User: The target is an ArsR/SmtB family metalloregulatory transcription factor from Chloroflexota, possibly just one domain of it. Where does this antibody Fv sit?

Target: MNPVQLDADRLAAMLRALSNPVRLEIIRTLAHVGEQQCIDLTRETDLAQSTVSEHLRVLKDAGLIQPCGPGPRSGYCIRADALLWLKQALIAL

Starting antibody: VH: QVQLKESGPGLVAPSQSLSITCTVSGFSLKSSDVSWIRQPPGKGLEWLGVIKTAGFKFYNSAFLSRLSISKDNSKSQVFLKMNSLQTDDTAIYYCVRIYGGAMDVWGAGTTVTVSS VL: DVLMTQTPLSLPVSLGDQASISCRSSQSLVNVNGDNLLEWYLQKPGQSPQLLIYKASNRASGVPDRFSGSGSGTDFTLKINRVEAEDLGLYYCFQSSQVTWTFGGGTKLEIK

Here is the predicted structure of the unmutated complex.
Amino acid sequence: MNPVQLDADRLAAMLRALSNPVRLEIIRTLAHVGEQQCIDLTRETDLAQSTVSEHLRVLKDAGLIQPCGPGPRSGYCIRADALLWLKQALIAL
Amino acid sequence: QVQLKESGPGLVAPSQSLSITCTVSGFSLKSSDVSWIRQPPGKGLEWLGVIKTAGFKFYNSAFLSRLSISKDNSKSQVFLKMNSLQTDDTAIYYCVRIYGGAMDVWGAGTTVTVSS
Amino acid sequence: DVLMTQTPLSLPVSLGDQASISCRSSQSLVNVNGDNLLEWYLQKPGQSPQLLIYKASNRASGVPDRFSGSGSGTDFTLKINRVEAEDLGLYYCFQSSQVTWTFGGGTKLEIK
């Protein structure tokens, strides 16, 4: 018996979170620079701050990004372990 | 064919603002980021900033207070605005497509001279 | 910001020589996937720059195999096996490992 199986609930939640062009761009940006880079995405953008904050919340709740840096209003970084898990889960389909 | 073409004012007086338009063809601004680069006469390349497909922007920290990048996807245009020009802002200004993470296609550049 | 240091500033060669240009970064350019986020650009006289090498060692489409990139972390090298007249110009290294990007100072490849 295989002791490991696809966590379909986790995969579905991640795919829902990525089903938006703005959130895909956030993930591409954070993944490019790596998990050690803390990026404040609310500063230089044409999007309303509340819109950006909602996108970040959706990605955080799906476990794809985490808050980082000093203080409670700091930026976000990629969760490299989650991104690796997602890539491997997609290959296993 | 992928092309980018910069159109700027040529001559600008000190303390005035610079506006450059980059018109793109052969690709969509919804699918590729665009970077701005300049080259002062006889000097090296200097990265100014990037506008990403969804509209996030990142700037060289030396220019953050006076540089603004924006775009109009429907017109296939990217805009560079720089305030408070000085003579050392004289340069060729380039817009550049980012594809696969690299600056693969460059415009021909537009020369901006800051002089009284 | 990541400081990019190129050497030499000027590299005089004879046609057919091997040329080597060095680029050093003030911090590692490696991302979580193990990619070195370092590029090389050539600016021929009177032209816009063109991409030669991406991710430290991959040749861009149409770039001759006499160009090769190597190195990792903070130390990178561009080599040209047999310099041809069309290879003359300014070479720049470039990093995109941060949200802010930087060029090296440039190296002029010119005839002795």

Model: It covers the helix bearing Glu25, loops containing Gly34 and Glu44, and nearby helices. Numbering is sequential along each chain. Antibody residues are marked heavy or light, and the rest are the target's. All structures and binding effects here are computed and would need confirming by experiment.

User: The first trial puts glutamate in place of heavy Asp33, near the like-charged Glu25, and leucine in place of heavy Phe56, which contacts Val22, Glu25, Ile26, Leu41, Thr45, Leu47 and Val52. What happens?

Model: It ranks about level with the start, which remains the baseline. Heavy Glu33 makes no steady contact, while heavy Leu56 keeps Glu25, Ile26 and Thr45. Reduced repulsion may offset the lost packing.

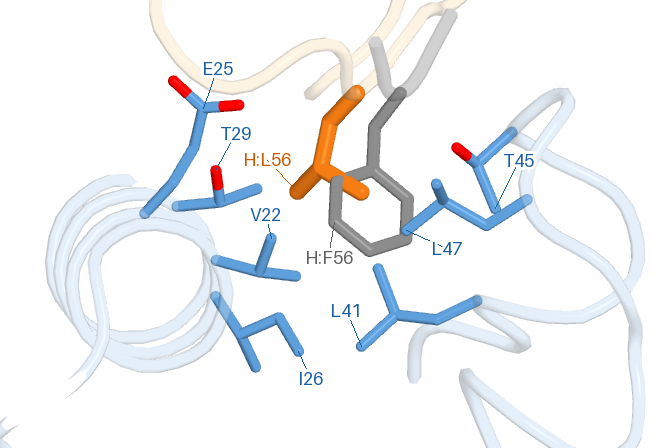
Leucine in place of heavy Phe56 near Ile26 and Thr45, with the old side chain gray, the new orange and the target blue. Here and below, any dashes link polar atoms that lie close in one sampled model; the discussion ignores those that don't recur across predictions.

User: What about valine in place of heavy Ala54, which touches Val22 and hydrogen-bonds to Glu25 through its backbone, and glycine in place of light Gln98, which grazes Val33 and Gln37?

Model: The ranking hardly moves. Heavy Val54 reaches Pro21 but loses the hydrogen bond, perhaps an even trade.

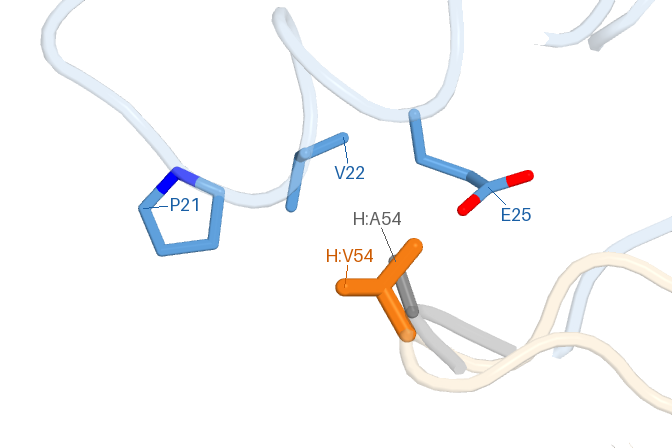
Valine in place of heavy Ala54, beside Pro21, Val22 and Glu25.

User: And serine in place of that heavy Ala54, with tyrosine in place of heavy Phe56 on its largely hydrophobic patch?

Model: This ranks far worse, and no reliable pose emerges. Both substitutions add hydroxyls near nonpolar surface, which may be costly.

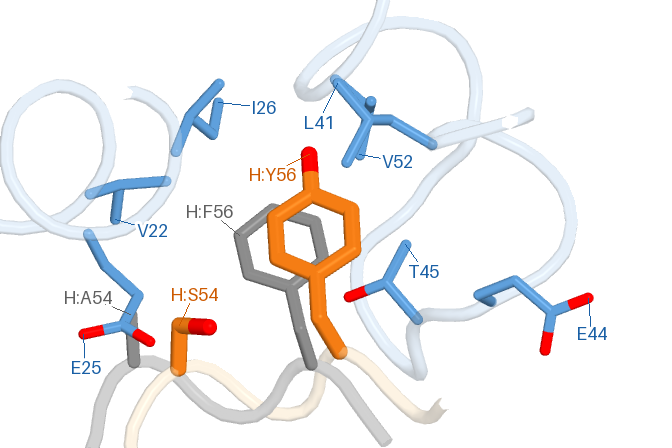
Tyrosine in place of heavy Phe56 and serine in place of heavy Ala54, near Val22, Ile26 and Leu41.

User: Next come glutamate in place of heavy Asp33, isoleucine in place of heavy Phe58, which rests on Thr29 and Ile39, and leucine in place of light Asn31, which brushes His32.

Model: Binding is predicted to weaken greatly, and the pose is uncertain. Losing the flat ring could matter, but no substitution is tested alone.

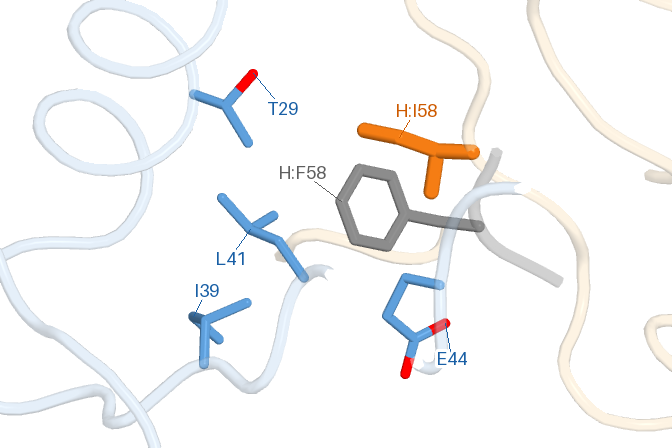
Isoleucine in place of heavy Phe58, near Thr29 and Ile39.

User: Suppose we put leucine in place of heavy Asp33, glycine in place of heavy Phe56, and isoleucine in place of heavy Thr53, which hydrogen-bonds to Glu25?

Model: That is far inferior by the score, without a dependable pose. Glycine plausibly leaves the hydrophobic patch bare, where leucine offers partial cover.

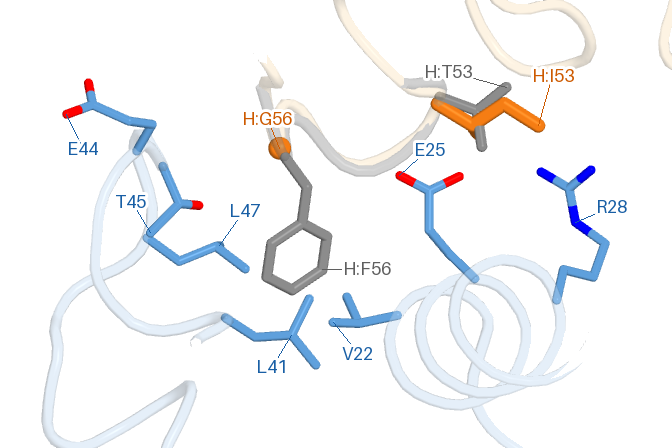
Glycine in place of heavy Phe56 and isoleucine in place of heavy Thr53, laid onto the baseline pose near Val22, Glu25 and Leu41.

User: How about tyrosine in place of heavy Phe58, on Thr29 and Ile39, and phenylalanine in place of light Asn33, which just reaches Lys87?

Model: It is expected to be a weaker binder. Light Phe33 gains Ala31, Leu83 and Leu84, but heavy Tyr58 only skims its partners, suggesting the hydroxyl fits poorly.

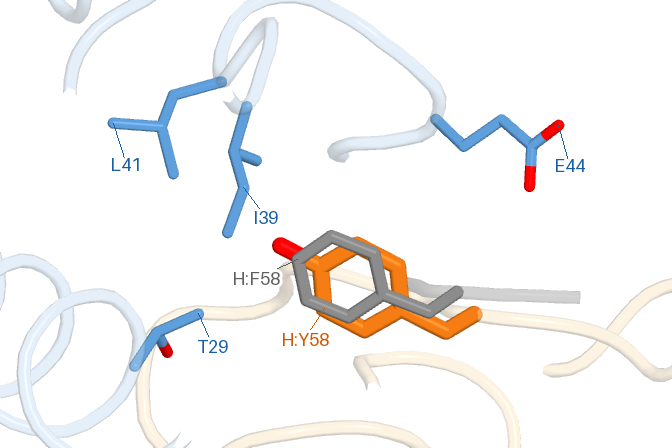
Tyrosine in place of heavy Phe58, near Thr29, Ile39 and Leu41.

User: What of glycine in place of heavy Thr53, at Glu25, and aspartate in place of heavy Tyr59, which lies against Glu44?

Model: Predicted binding is essentially unchanged, so the baseline stays. Heavy Gly53 keeps the backbone hydrogen bond, so threonine's hydroxyl seems dispensable. Heavy Asp59 brings like charge near Glu44 without an evident penalty.

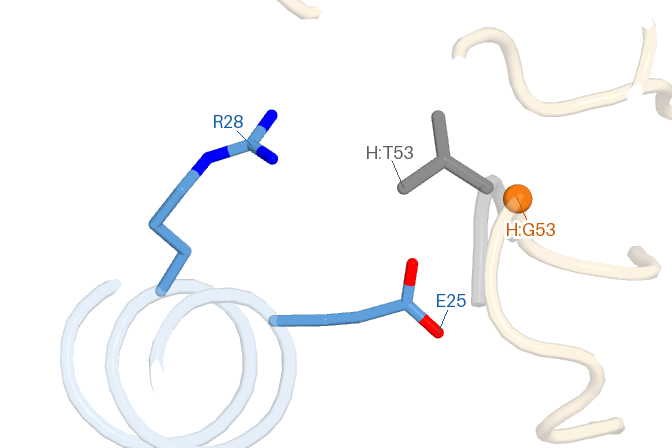
Glycine in place of heavy Thr53, beside Glu25 and Arg28.

User: Now pair glycine in place of heavy Thr53 with arginine in place of heavy Lys57, which bonds backbone to backbone with Glu44 and salt-bridges Asp46.

Model: This ranks better, and both substitutions enter the baseline. Heavy Arg57 keeps those contacts, adding a salt bridge to Glu44 and a hydrogen bond to the Thr45 backbone. Its broad charged group probably suits this acidic loop, though the glycine may contribute.

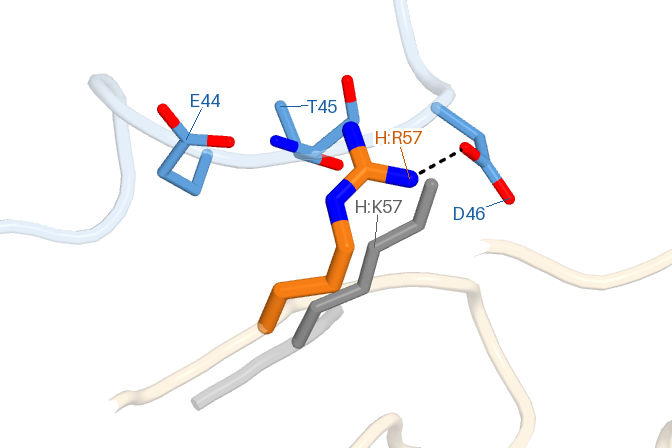
Arginine in place of heavy Lys57, alongside Glu44, Thr45 and Asp46.

User: What follows from arginine in place of heavy Tyr59, against Glu44, and glutamate in place of heavy Tyr99, which has no stable contact?

Model: The pair is predicted to strengthen binding and is carried forward. Heavy Arg59 salt-bridges Glu44, the likelier explanation, since heavy Glu99 also makes no lasting contact.

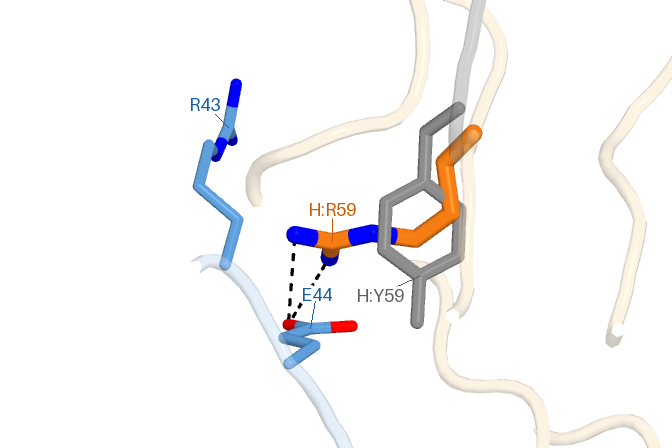
Arginine in place of heavy Tyr59, near Arg43 and Glu44.

User: The next trial has asparagine in place of heavy Lys52, which touches Glu25 and Thr29, valine in place of heavy Gly53, bonded to Glu25, and lysine in place of heavy Arg57 on the acidic loop.

Model: It ranks far worse than the baseline. Heavy Asn52 hydrogen-bonds to Glu25 and heavy Asp33 pairs with Arg28, but heavy positions 53 and 54 lose their backbone bonds to Glu25, and heavy Lys57 misses Thr45. Valine may distort the antibody loop.

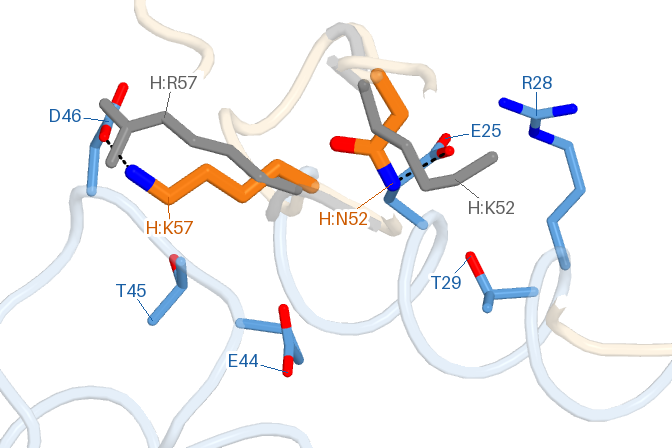
Lysine in place of heavy Arg57 and asparagine in place of heavy Lys52, near Glu25, Thr29, Glu44 and Asp46.

User: Take lysine in place of heavy Arg57 again, with valine in place of heavy Ala54, by Val22 and Glu25, and glycine in place of light Gln98, now resting on Gln37.

Model: The variant is predicted to bind more weakly. Heavy Lys52 gains a salt bridge to Glu25, but two backbone bonds to that residue disappear and the Gln37 contact fades. The valine and glycine are neutral together earlier, which hints at the arginine's value, though the baseline differs.

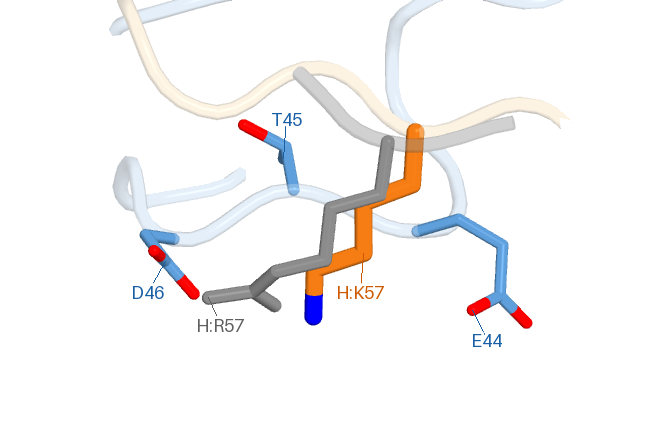
Lysine in place of heavy Arg57, beside Glu44, Thr45 and Asp46.

User: And leucine in place of heavy Lys52, on Glu25 and Thr29, with glycine in place of light Gln98, on Gln37?

Model: That is inferior by the score. Heavy Leu52 keeps only Glu25, while light Asn31 and light Ser96 lose hydrogen bonds to His32. The flexible glycine may loosen the light chain's hold.

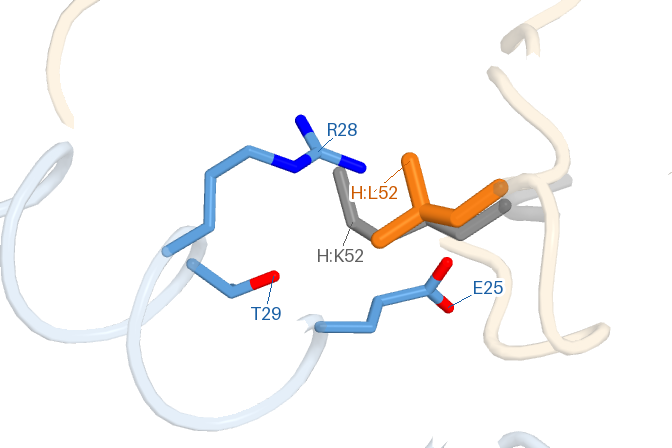
Leucine in place of heavy Lys52, near Glu25, Arg28 and Thr29.

User: What about proline in place of heavy Phe58, on Thr29 and Ile39, and isoleucine in place of light Val30, which lacks a steady partner?

Model: A much weaker binder is expected. Heavy Pro58 merely grazes Glu44, and light Ile30 finds no partner. Proline probably leaves the ring's surface uncovered and may strain the backbone.

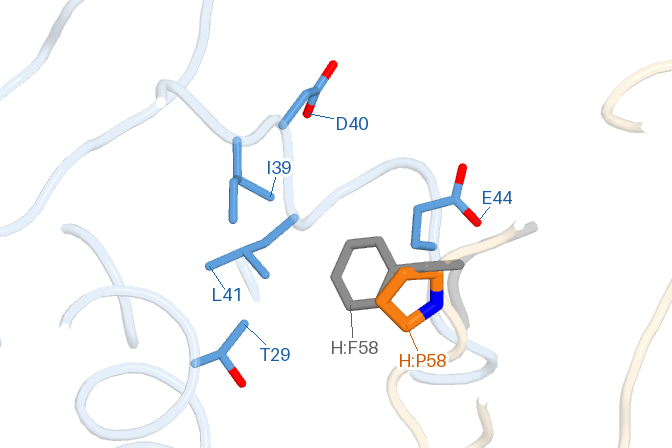
Proline in place of heavy Phe58, near Thr29, Ile39 and Glu44.

User: Consider proline in place of light Leu37, against His32, and arginine in place of light Ser97, which skims Val33 and Gln37.

Model: It ranks worse. Light Pro37 still touches His32, and light Arg97 hydrogen-bonds to the backbones of His32 and Val33, although light Asn31 loses its bond to His32. These contacts don't clearly explain the decline.

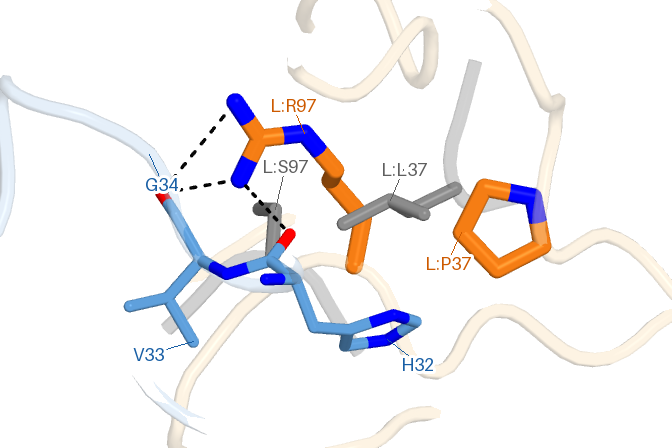
Arginine in place of light Ser97 and proline in place of light Leu37, near His32, Val33 and Gly34.

User: Now try leucine in place of heavy Lys52, on Glu25 and Thr29, isoleucine in place of heavy Ala54, on Val22 and Glu25, and tyrosine in place of heavy Gly55, which only brushes Glu25 and the acidic loop.

Model: This is predicted to bind more tightly and becomes the baseline. Heavy Tyr55 lies against Pro21, Val22, Glu25 and Leu47, with backbone hydrogen bonds to Glu25 and Thr45. Heavy Ile54 retains the bond to Glu25, heavy Leu52 scarcely touches the target, and heavy Asp33 pairs with Arg28. The ring likely fills unused space, but the three substitutions share the credit.

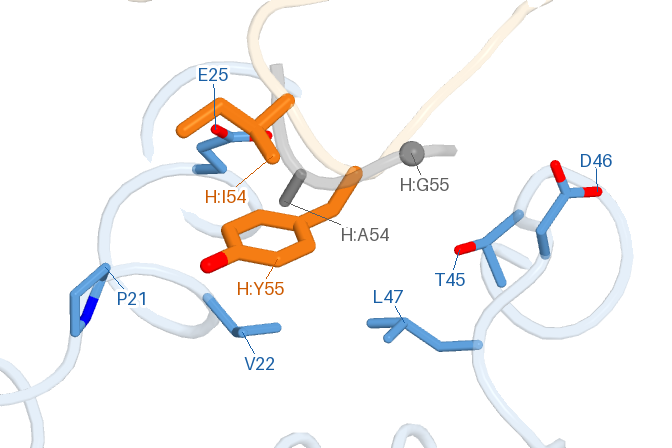
Tyrosine in place of heavy Gly55 and isoleucine in place of heavy Ala54, near Pro21, Val22, Glu25 and Leu47.

User: Which design is best overall?

Model: That last one, which ranks far better than the start and has a confidently predicted interface. It carries heavy Leu52, Gly53, Ile54, Tyr55, Arg57, Arg59 and Glu99, with the light chain unchanged.

Final antibody: VH: QVQLKESGPGLVAPSQSLSITCTVSGFSLKSSDVSWIRQPPGKGLEWLGVILGIYFRFRNSAFLSRLSISKDNSKSQVFLKMNSLQTDDTAIYYCVRIEGGAMDVWGAGTTVTVSS VL: DVLMTQTPLSLPVSLGDQASISCRSSQSLVNVNGDNLLEWYLQKPGQSPQLLIYKASNRASGVPDRFSGSGSGTDFTLKINRVEAEDLGLYYCFQSSQVTWTFGGGTKLEIK

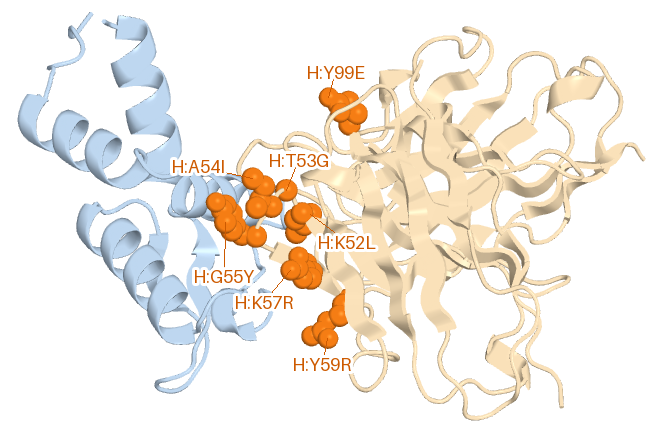
The final complex, with the target pale blue, the antibody pale orange and side chains differing from the start as orange spheres.

User: So what does this target want from a binder?

Model: The predictions favor an interface centered on heavy CDR2: tyrosine at 55 and phenylalanine at 56 over the patch around Val22, phenylalanine at 58 on Thr29 and Ile39, and backbone hydrogen bonds to Glu25. They favor arginine at heavy 57 facing the acidic loop and, less certainly, at heavy 59, whose salt bridge is absent from the final model. Light Asn31, Leu37 and Ser96 hold His32, and light Gln98 rests on Gln37.

Because the substitutions come in groups, the cautions are tentative: avoid glycine or tyrosine at heavy 56, branched side chains at heavy 53, replacing heavy Phe58, and disturbing the hydrogen bonds to His32.